A binder to this site on a DsrE family protein from Verrucomicrobiota faces a mixed surface of helix, strand and loop. It has to cover aromatic and aliphatic side chains while offering partners to the polar groups that lose their water beside them.

Everything said here about binding, structures and outcomes alike, comes from computational prediction and not from measurement.

Target sequence: MVAMGASRAGFRGKPMPVGSRHLTSRARVAYLRVVSVPVRKLGLLLSCAVTEPGFRHGVRLAQAALAGGVDVYLYCIDDGVTGVRDPELQSLRGRGLKLYACAYGAHQRGLPVDDTAAYAGLTVVSDLIASTDRFVSFN

Starting nanobody (VHH): QVQLQESGGGLVQPGGSLRLSCAASGSISNAEYVGWYRQAPGKQREPVAISPLFGSPNYAEPVKGRFTISRDNAQNKVYLQMNSLKPEDTAVYYCWLAEPGLPTLSWGQGTQVTVSS

Co-folded model of the target and the binder:
Amino acid sequence: MVAMGASRAGFRGKPMPVGSRHLTSRARVAYLRVVSVPVRKLGLLLSCAVTEPGFRHGVRLAQAALAGGVDVYLYCIDDGVTGVRDPELQSLRGRGLKLYACAYGAHQRGLPVDDTAAYAGLTVVSDLIASTDRFVSFN
Amino acid sequence: QVQLQESGGGLVQPGGSLRLSCAASGSISNAEYVGWYRQAPGKQREPVAISPLFGSPNYAEPVKGRFTISRDNAQNKVYLQMNSLKPEDTAVYYCWLAEPGLPTLSWGQGTQVTVSS
């Protein structure tokens, strides 16, 4: 169970081995870069209202991920549907963000359903969880 | 993807009733939601009624107590019973549904309801 035996480059998803503590600082930085699994697809679930800090935190994470070349899929659910038209969020669509919203949540809140998002049902959330490399929720 | 077609619209006097029907080209038994939206001239499309696969139907405030949504899974139809109709109910009524796993809603072509003396 030495450093090479648990290297992420050779061992999918395994933690860094104890033996890697012998690496120099420069070699540890290179090791971490090599064994890091790149996040190519990020899923985000926003369930809090546009006025809550969690909503803004989610939008800012999406912005940062897009800037890093990550494919970002963001689903507004529950109170999060109140923020579909948020100008910052809408601007991210022009930068590749795939924006979804809960049709049921929009209906419950008297909100129109239009082309500001891909309105859908809840199984799209389960599909996003299954198909993204990371999935993070903001409540 | 299921295709939808509304029928049953028309001209009716205030206080009258209409029953809208929405025929689906395939099974609706697994649809996560079925519902109705409406669009009056110059307005945005607005919710009317929704029936989730699990739970009770929900209605927009202006139609509560007057409208009833139902579905017939055996015949692949969705209905909207509209009672005590008012002039402000005048709109094109659209049937819609959400199929599992599809990132878009299915919409019908719409049926005109006109409530006028």
């Amino acid at each position: 169970m030495v450093a090479m035996g648990a290297s992420r480059a050779g061992f999918r998803g395994k933690p860094m081995p104890v033996g890697s503590r012998h690496l120099t600082s420069r070699a540890r930085v290179a090791y971490l870069r090599v064994v890091s699994v790149p996040v190519r697809k990020l899923g985000l679930l926003l369930s809090c209202a546009v006025t809550e800090p969690g909503f803004r935190h989610g939008v800012r994470l999406a912005q940062a991920a897009l800037a890093g070349g990550v494919d970002v899929y963001l689903y507004c659910i529950d109170d999060g549907v109140t923020g579909v038209r948020d100008p910052e969020l809408q601007s991210l669509r022009g930068r590749g963000l795939k924006l979804y919203a809960c049709a049921y949540g929009a209906h419950q809140r008297g909100l129109p359903v239009d082309d500001t998002a891909a309105y859908a049902g809840l199984t799209v959330v389960s599909d996003l969880i299954a198909s993204t490399d990371r999935f993070v929720s903001f409540n | 993807q299921v295709q939808l077609q509304e029928s049953g619209g028309g001209l009716v006097q205030p206080g009258g009733s209409l029953r809208l029907s929405c025929a689906a080209s395939g099974s609706i038994s697994n649809a996560e939601y079925v519902g109705w939206y409406r669009q009056a001239p110059g307005k945005q499309r607005e919710p009317v009624a929704i029936s989730p696969l699990f739970g009770s139907p929900n209605y927009a405030e202006p139609v509560k107590g007057r409208f009833t949504i139902s579905r017939d899974n055996a015949q692949n139809k969705v209905y909207l019973q509209m009672n005590s109709l008012k002039p402000e109910d005048t709109a094109v009524y659209y049937c819609w549904l959400a199929e599992p796993g599809l990132p878009t809603l299915s919409w019908g072509q719409g049926t005109q309801v006109t409530v006028s003396s």

Numbering is sequential along each chain and follows no antibody scheme. Every mutation is in the binder, and each trial is made from and compared with the parent sequence, the best design up to that point.

## Trial 1

Y33->H, I50->A and L105->R alter all three CDRs. Y33 rests on target Y104 and G121, I50 on target Y104 and H107, and L105 on target A103, Y119 and A120. The calculation strongly disfavors the set. No reliable pose emerges, perhaps because three nonpolar contacts shrink or turn polar at once.

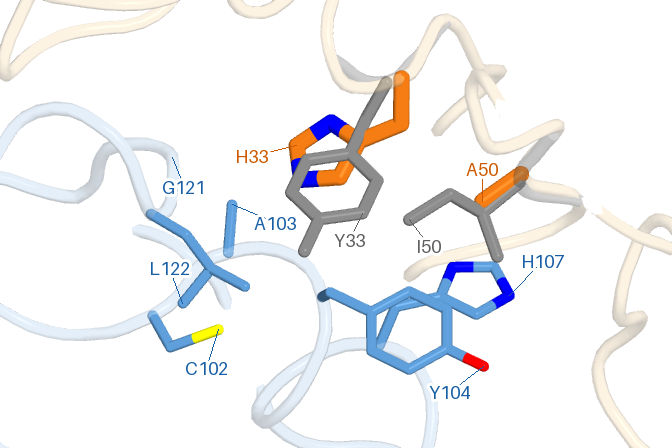
Y33->H and I50->A laid onto the parent pose near target Y104, H107 and G121, with old side chains gray, new ones orange and target residues blue. In every panel, a dashed line is a polar contact in that particular model; the text follows the consensus of the predictions, so the two can differ.

## Trial 2

The mutations are P52->M, G101->K and T104->L. P52 grazes target Y104, the G101 backbone hydrogen-bonds to target T123, and T104 brushes target Y119 and A120. This variant is far inferior by the score. Its placement is uncertain, so no single mutation can be blamed.

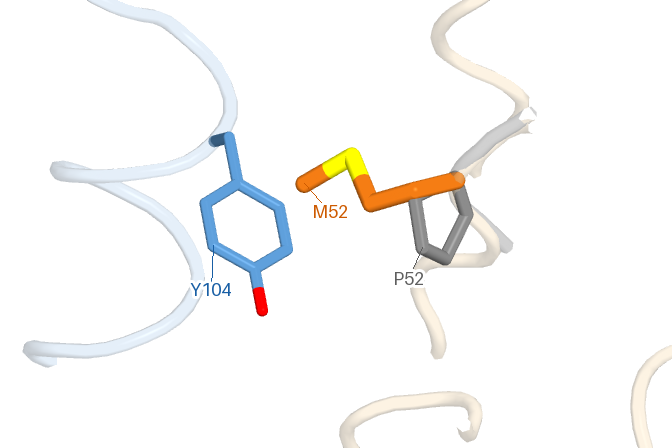
P52->M laid onto the parent pose beside target Y104.

## Trial 3

G101->Y and T104->Y put two rings into CDR3, at the backbone bond to target T123 and the light contact with target Y119 and A120. The pair is predicted to improve binding and enters the parent sequence. Y101 keeps the bond and lies against target T123 and D127. Binder Y104 remains marginal, and binder N58 loses its backbone bond to target H107. The surface covered by Y101 is a plausible source of the gain, though the mutations are not separated.

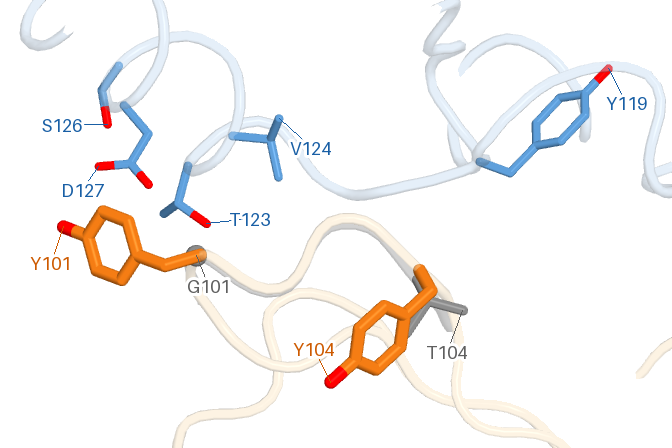
G101->Y and T104->Y with target Y119, T123 and D127.

## Trial 4

L102->W and L105->Y enlarge two leucines. L102 skims target A120 and V124, while L105 sits on target A103, Y119 and A120 and shares a backbone hydrogen bond with Y119. The change is predicted to impair binding severely. There is no trustworthy pose, and crowding by either ring is only a possibility.

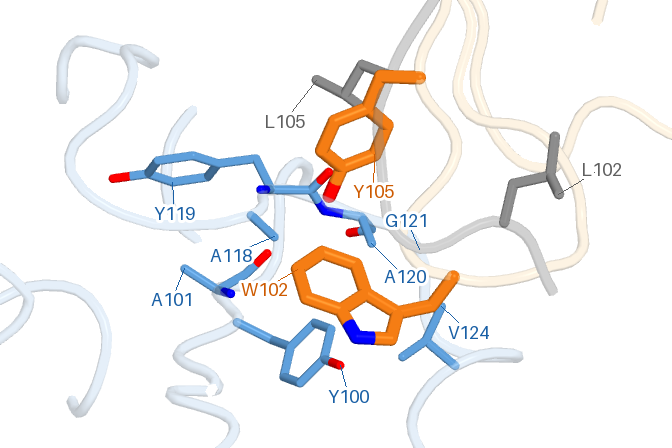
L102->W and L105->Y laid onto the parent pose near target Y119, A120 and V124.

## Trial 5

L105->V alone shortens the side chain covering target A103, Y119 and A120. The calculation disfavors it. Valine only grazes these residues and target V113, and the backbone bond to target Y119 is gone. Leucine's reach apparently matters as well as its hydrophobicity.

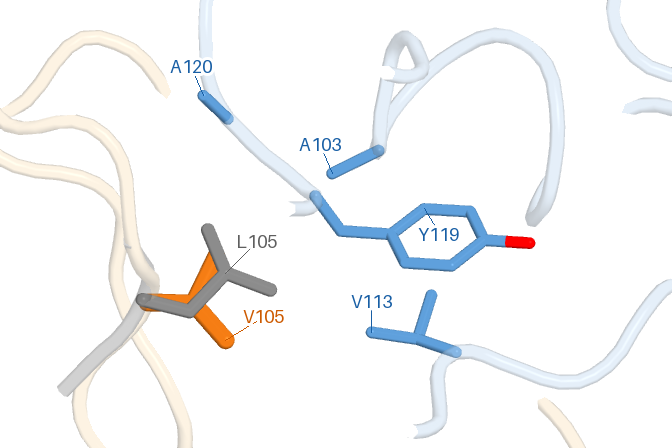
L105->V with target A103, V113, Y119 and A120.

## Trial 6

Y33->K replaces the ring on target Y104 and G121, and N58->I removes an amide that now hydrogen-bonds to target Q108. By the score, the result is far inferior. No dependable complex is modelled. Burying a charge or losing the polar contact could be responsible.

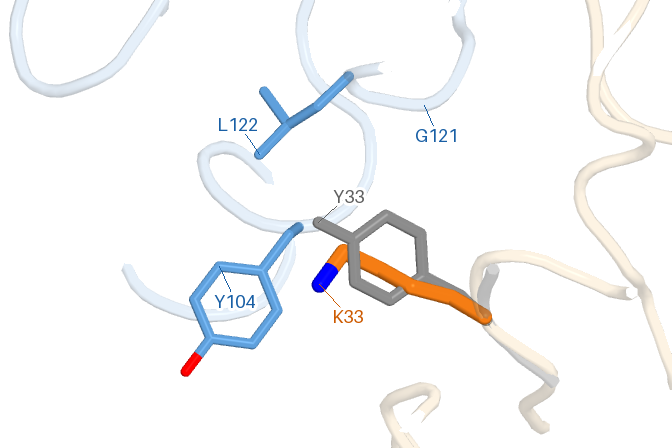
Y33->K laid onto the parent pose near target Y104, G121 and L122.

## Trial 7

A98->M enlarges a residue just touching target G121. With it, Y101->G and Y104->T revert the tyrosines that lie on target T123 and D127 and near target Y119 and A120. The combination is heavily disfavored by the calculation and has no reliable pose. It amounts to the starting design plus A98->M, which suggests that methionine fits poorly, although the reversions also give up an earlier gain.

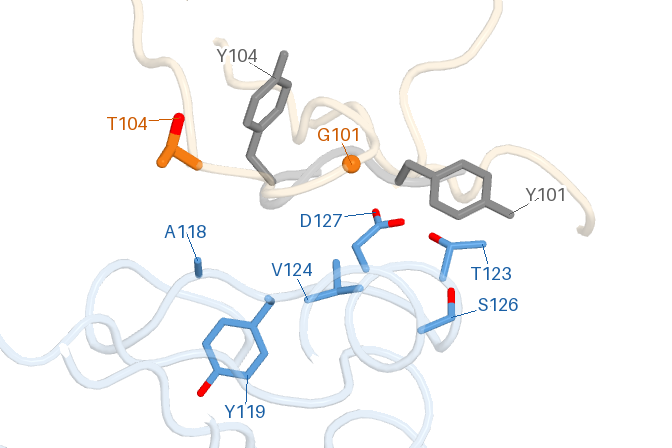
Y101->G and Y104->T with target Y119, T123 and D127.

## Trial 8

L102->R places a charge where leucine lightly touches target A120 and V124. It is superior by the score and is carried forward. Arginine touches the same residues just as lightly, while binder Y104 now settles on target A118. This peripheral position may suit a water-loving side chain, but its own contacts do not explain the gain.

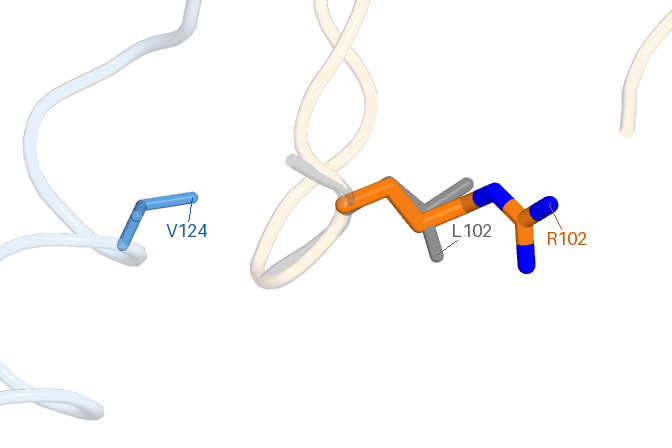
L102->R beside target V124.

## Trial 9

Y33->F, I50->S and P100->Q change two residues flanking target Y104 and a proline resting on target T123. Predicted binding is greatly impaired, and the pose is uncertain. Serine may cover too little surface or glutamine may loosen CDR3, and neither effect can be separated from the lost tyrosine hydroxyl.

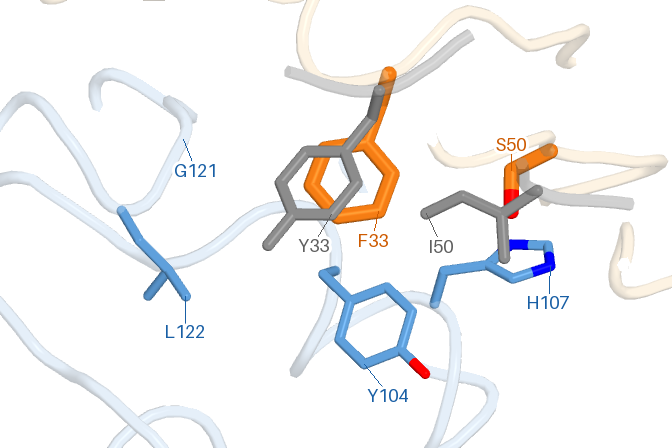
Y33->F and I50->S with target Y104, H107 and G121.

## Trial 10

P100->S and Y101->K replace both rings lying on target T123, the second of which also reaches target D127. The calculation strongly disfavors the pair and cannot place it confidently. A possible salt bridge from lysine to target D127 seems insufficient to offset lost packing or loop rigidity.

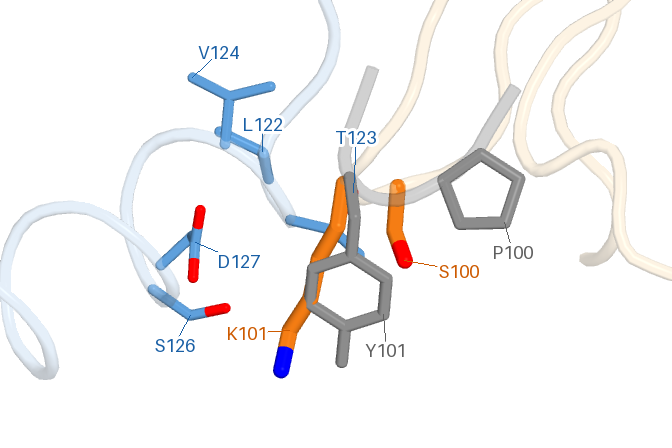
P100->S and Y101->K laid onto the parent pose near target T123 and D127.

## Trial 11

This trial combines E32->R, Y101->G and Y104->E. E32 hydrogen-bonds to the backbone of target L122 and T123 and to the T123 side chain, and the two tyrosines cover target T123, D127 and A118. The variant is far inferior by the score, with no credible pose. Arginine cannot accept hydrogen bonds as glutamate does, a likely cost alongside the loss of both rings.

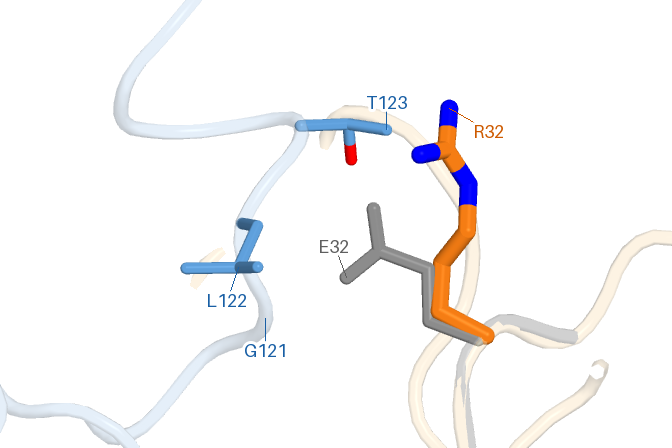
E32->R laid onto the parent pose near target G121, L122 and T123.

## Trial 12

I50->R, Y101->I and L105->F act on three patches, respectively target Y104 and H107, T123 and D127, and A103 and Y119. They are predicted to impair binding sharply. Without a reliable pose, the effects of new charge and altered shape cannot be told apart.

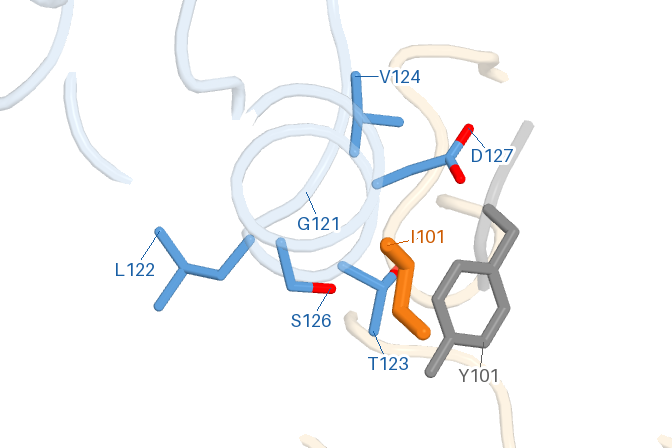
Y101->I laid onto the parent pose near target T123, V124 and D127.

## Trial 13

P103->F replaces a proline resting on target Y100. The mutation is disfavored by the calculation. Phenylalanine nevertheless adds contacts with target V124, D127 and L128, and binder L105 regains target A120 and the backbone bond to target Y119, while binder Y104 leaves target A118. The broader contact does not explain the decline, so proline may matter for loop shape.

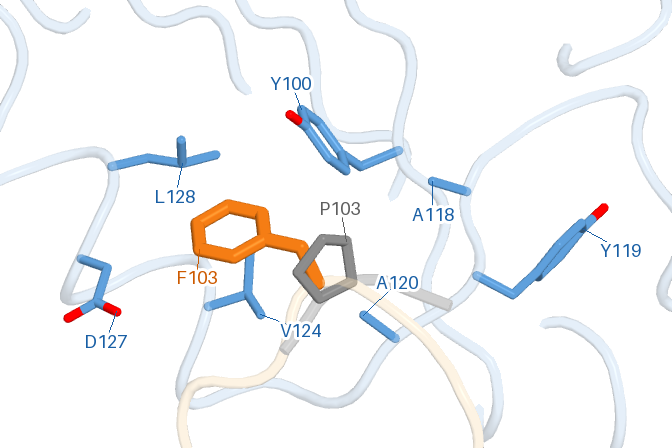
P103->F with target Y100, V124, D127 and L128.

## Trial 14

Y104->V removes the binder ring lying on target A118. It proves inferior by the score. Valine only brushes target Y119 and A120, so it probably surrenders packing and brings nothing in exchange.

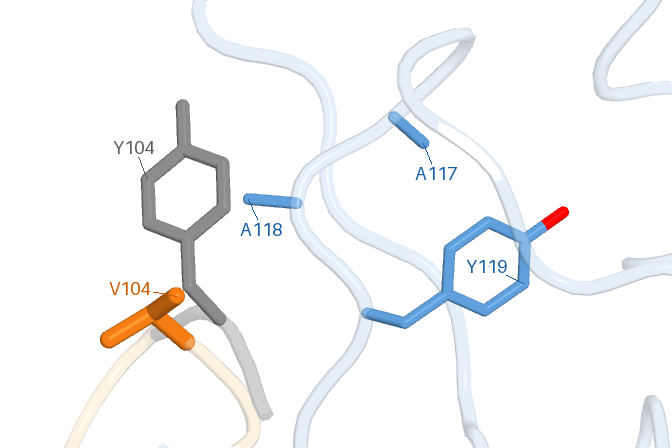
Y104->V with target A117, A118 and Y119.

## Trial 15

N58->S shortens a residue now just grazing target H107 and Q108, and Y101->Q replaces the ring over target T123 and D127. Together they are predicted to impair binding. New hydrogen bonds still appear, from S58 to target Q108, from Q101 to target D127, and from the binder A49 and L105 backbones to target H107 and Y119. Position 101 keeps its backbone bond to target T123 but loses its packing there, which may outweigh bonds that must compete with water.

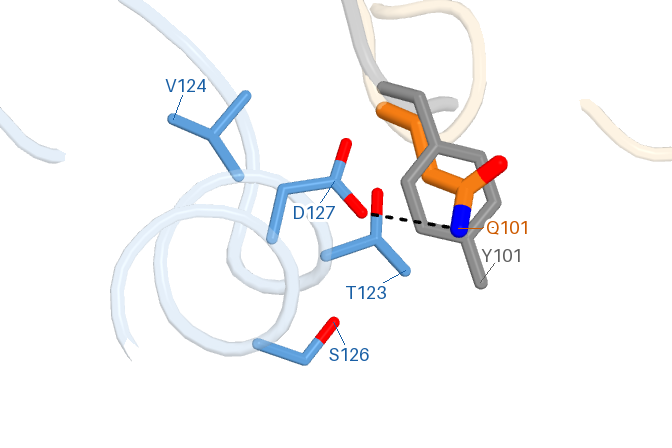
Y101->Q with target T123 and D127.

## Trial 16

I50->F enlarges the side chain on target Y104 and H107, while N58->G removes one at the edge of target H107 and Q108. The calculation disfavors this by a wide margin. F50 extends to target Q108, and binder Y37 and A49 gain contacts with target H107, but G58 has no lasting contact. Binder Y104 and W107 come off target A118 and V113, suggesting that the nanobody sits differently.

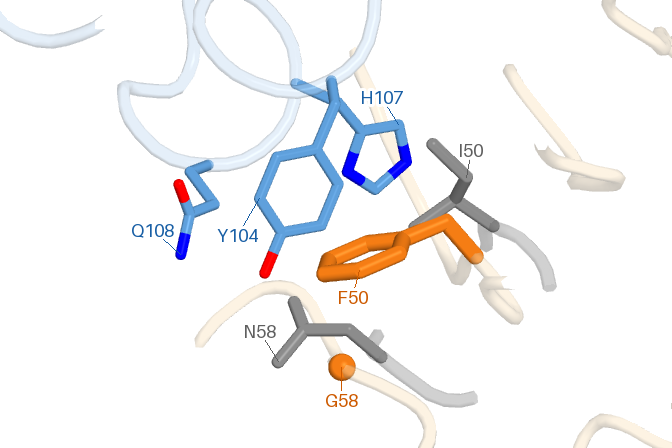
I50->F and N58->G with target Y104, H107 and Q108.

## Trial 17

The mutations are Y33->L, F54->R and Y104->G. Y33 lies on target Y104 and G121, F54 has no persistent contact, and binder Y104 covers target A118. The set is favored by the calculation and joins the parent sequence. L33 still meets target Y104, R54 stays free of steady contact, and G104 makes a backbone-to-backbone hydrogen bond with target Y119. Binder N58 now lies against target H107 and bonds to it through both backbone and side chain. The smaller residues may allow closer seating, though no mutation can be credited alone.

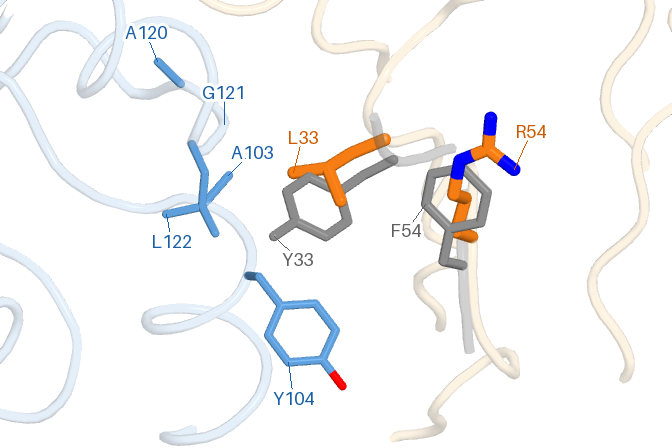
Y33->L and F54->R with target A103, Y104 and G121.

## Trial 18

I50->V trims the residue on target Y104 and H107, and P103->I replaces the proline on target Y100 and V124. The variant is far inferior by the score. Both positions keep their partners, so the contacts leave this unexplained. Looser packing or lost loop rigidity is possible.

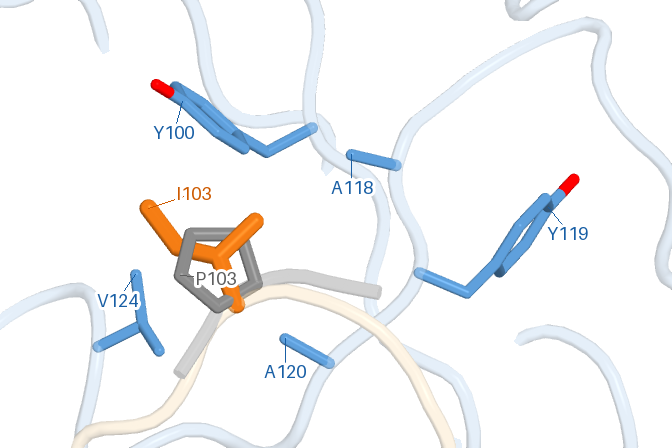
P103->I with target Y100 and V124.

## The resulting design

The best design comes from trial 17 and differs from the start by Y33->L, F54->R, G101->Y, L102->R and T104->G. It is far superior to the start by the score, and its interface is predicted with confidence.

Final sequence: QVQLQESGGGLVQPGGSLRLSCAASGSISNAELVGWYRQAPGKQREPVAISPLRGSPNYAEPVKGRFTISRDNAQNKVYLQMNSLKPEDTAVYYCWLAEPYRPGLSWGQGTQVTVSS

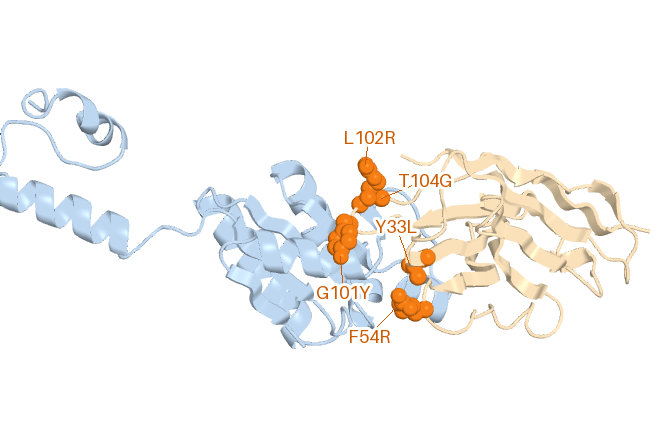
The final complex, with the target pale blue, the binder pale orange and side chains that differ from the start as orange spheres.

The predictions favor a binder that surrounds target T123 with a carboxylate at 32, proline at 100 and tyrosine at 101, the last also covering target D127. Along the target strands, they favor proline at 103 and leucine at 105, with glycine between them bonding to the target Y119 backbone. Target Y104 and H107 are met by the aliphatic L33 and I50, prolines 47 and 52, and the amide of N58. Binder Y37, Q44, W96 and W107 complete the interface but are untested, and arginine is accommodated at the peripheral positions 54 and 102.

Among single mutations, the calculation disfavors phenylalanine at binder position 103 and valine at 104 or 105. Evidence from combinations, which is less certain, argues against replacing I50, enlarging A98, or putting positive charge at 32, 33, 101 or 105. Extra contacts alone do not ensure better predicted binding, particularly when existing packing is given up to make them.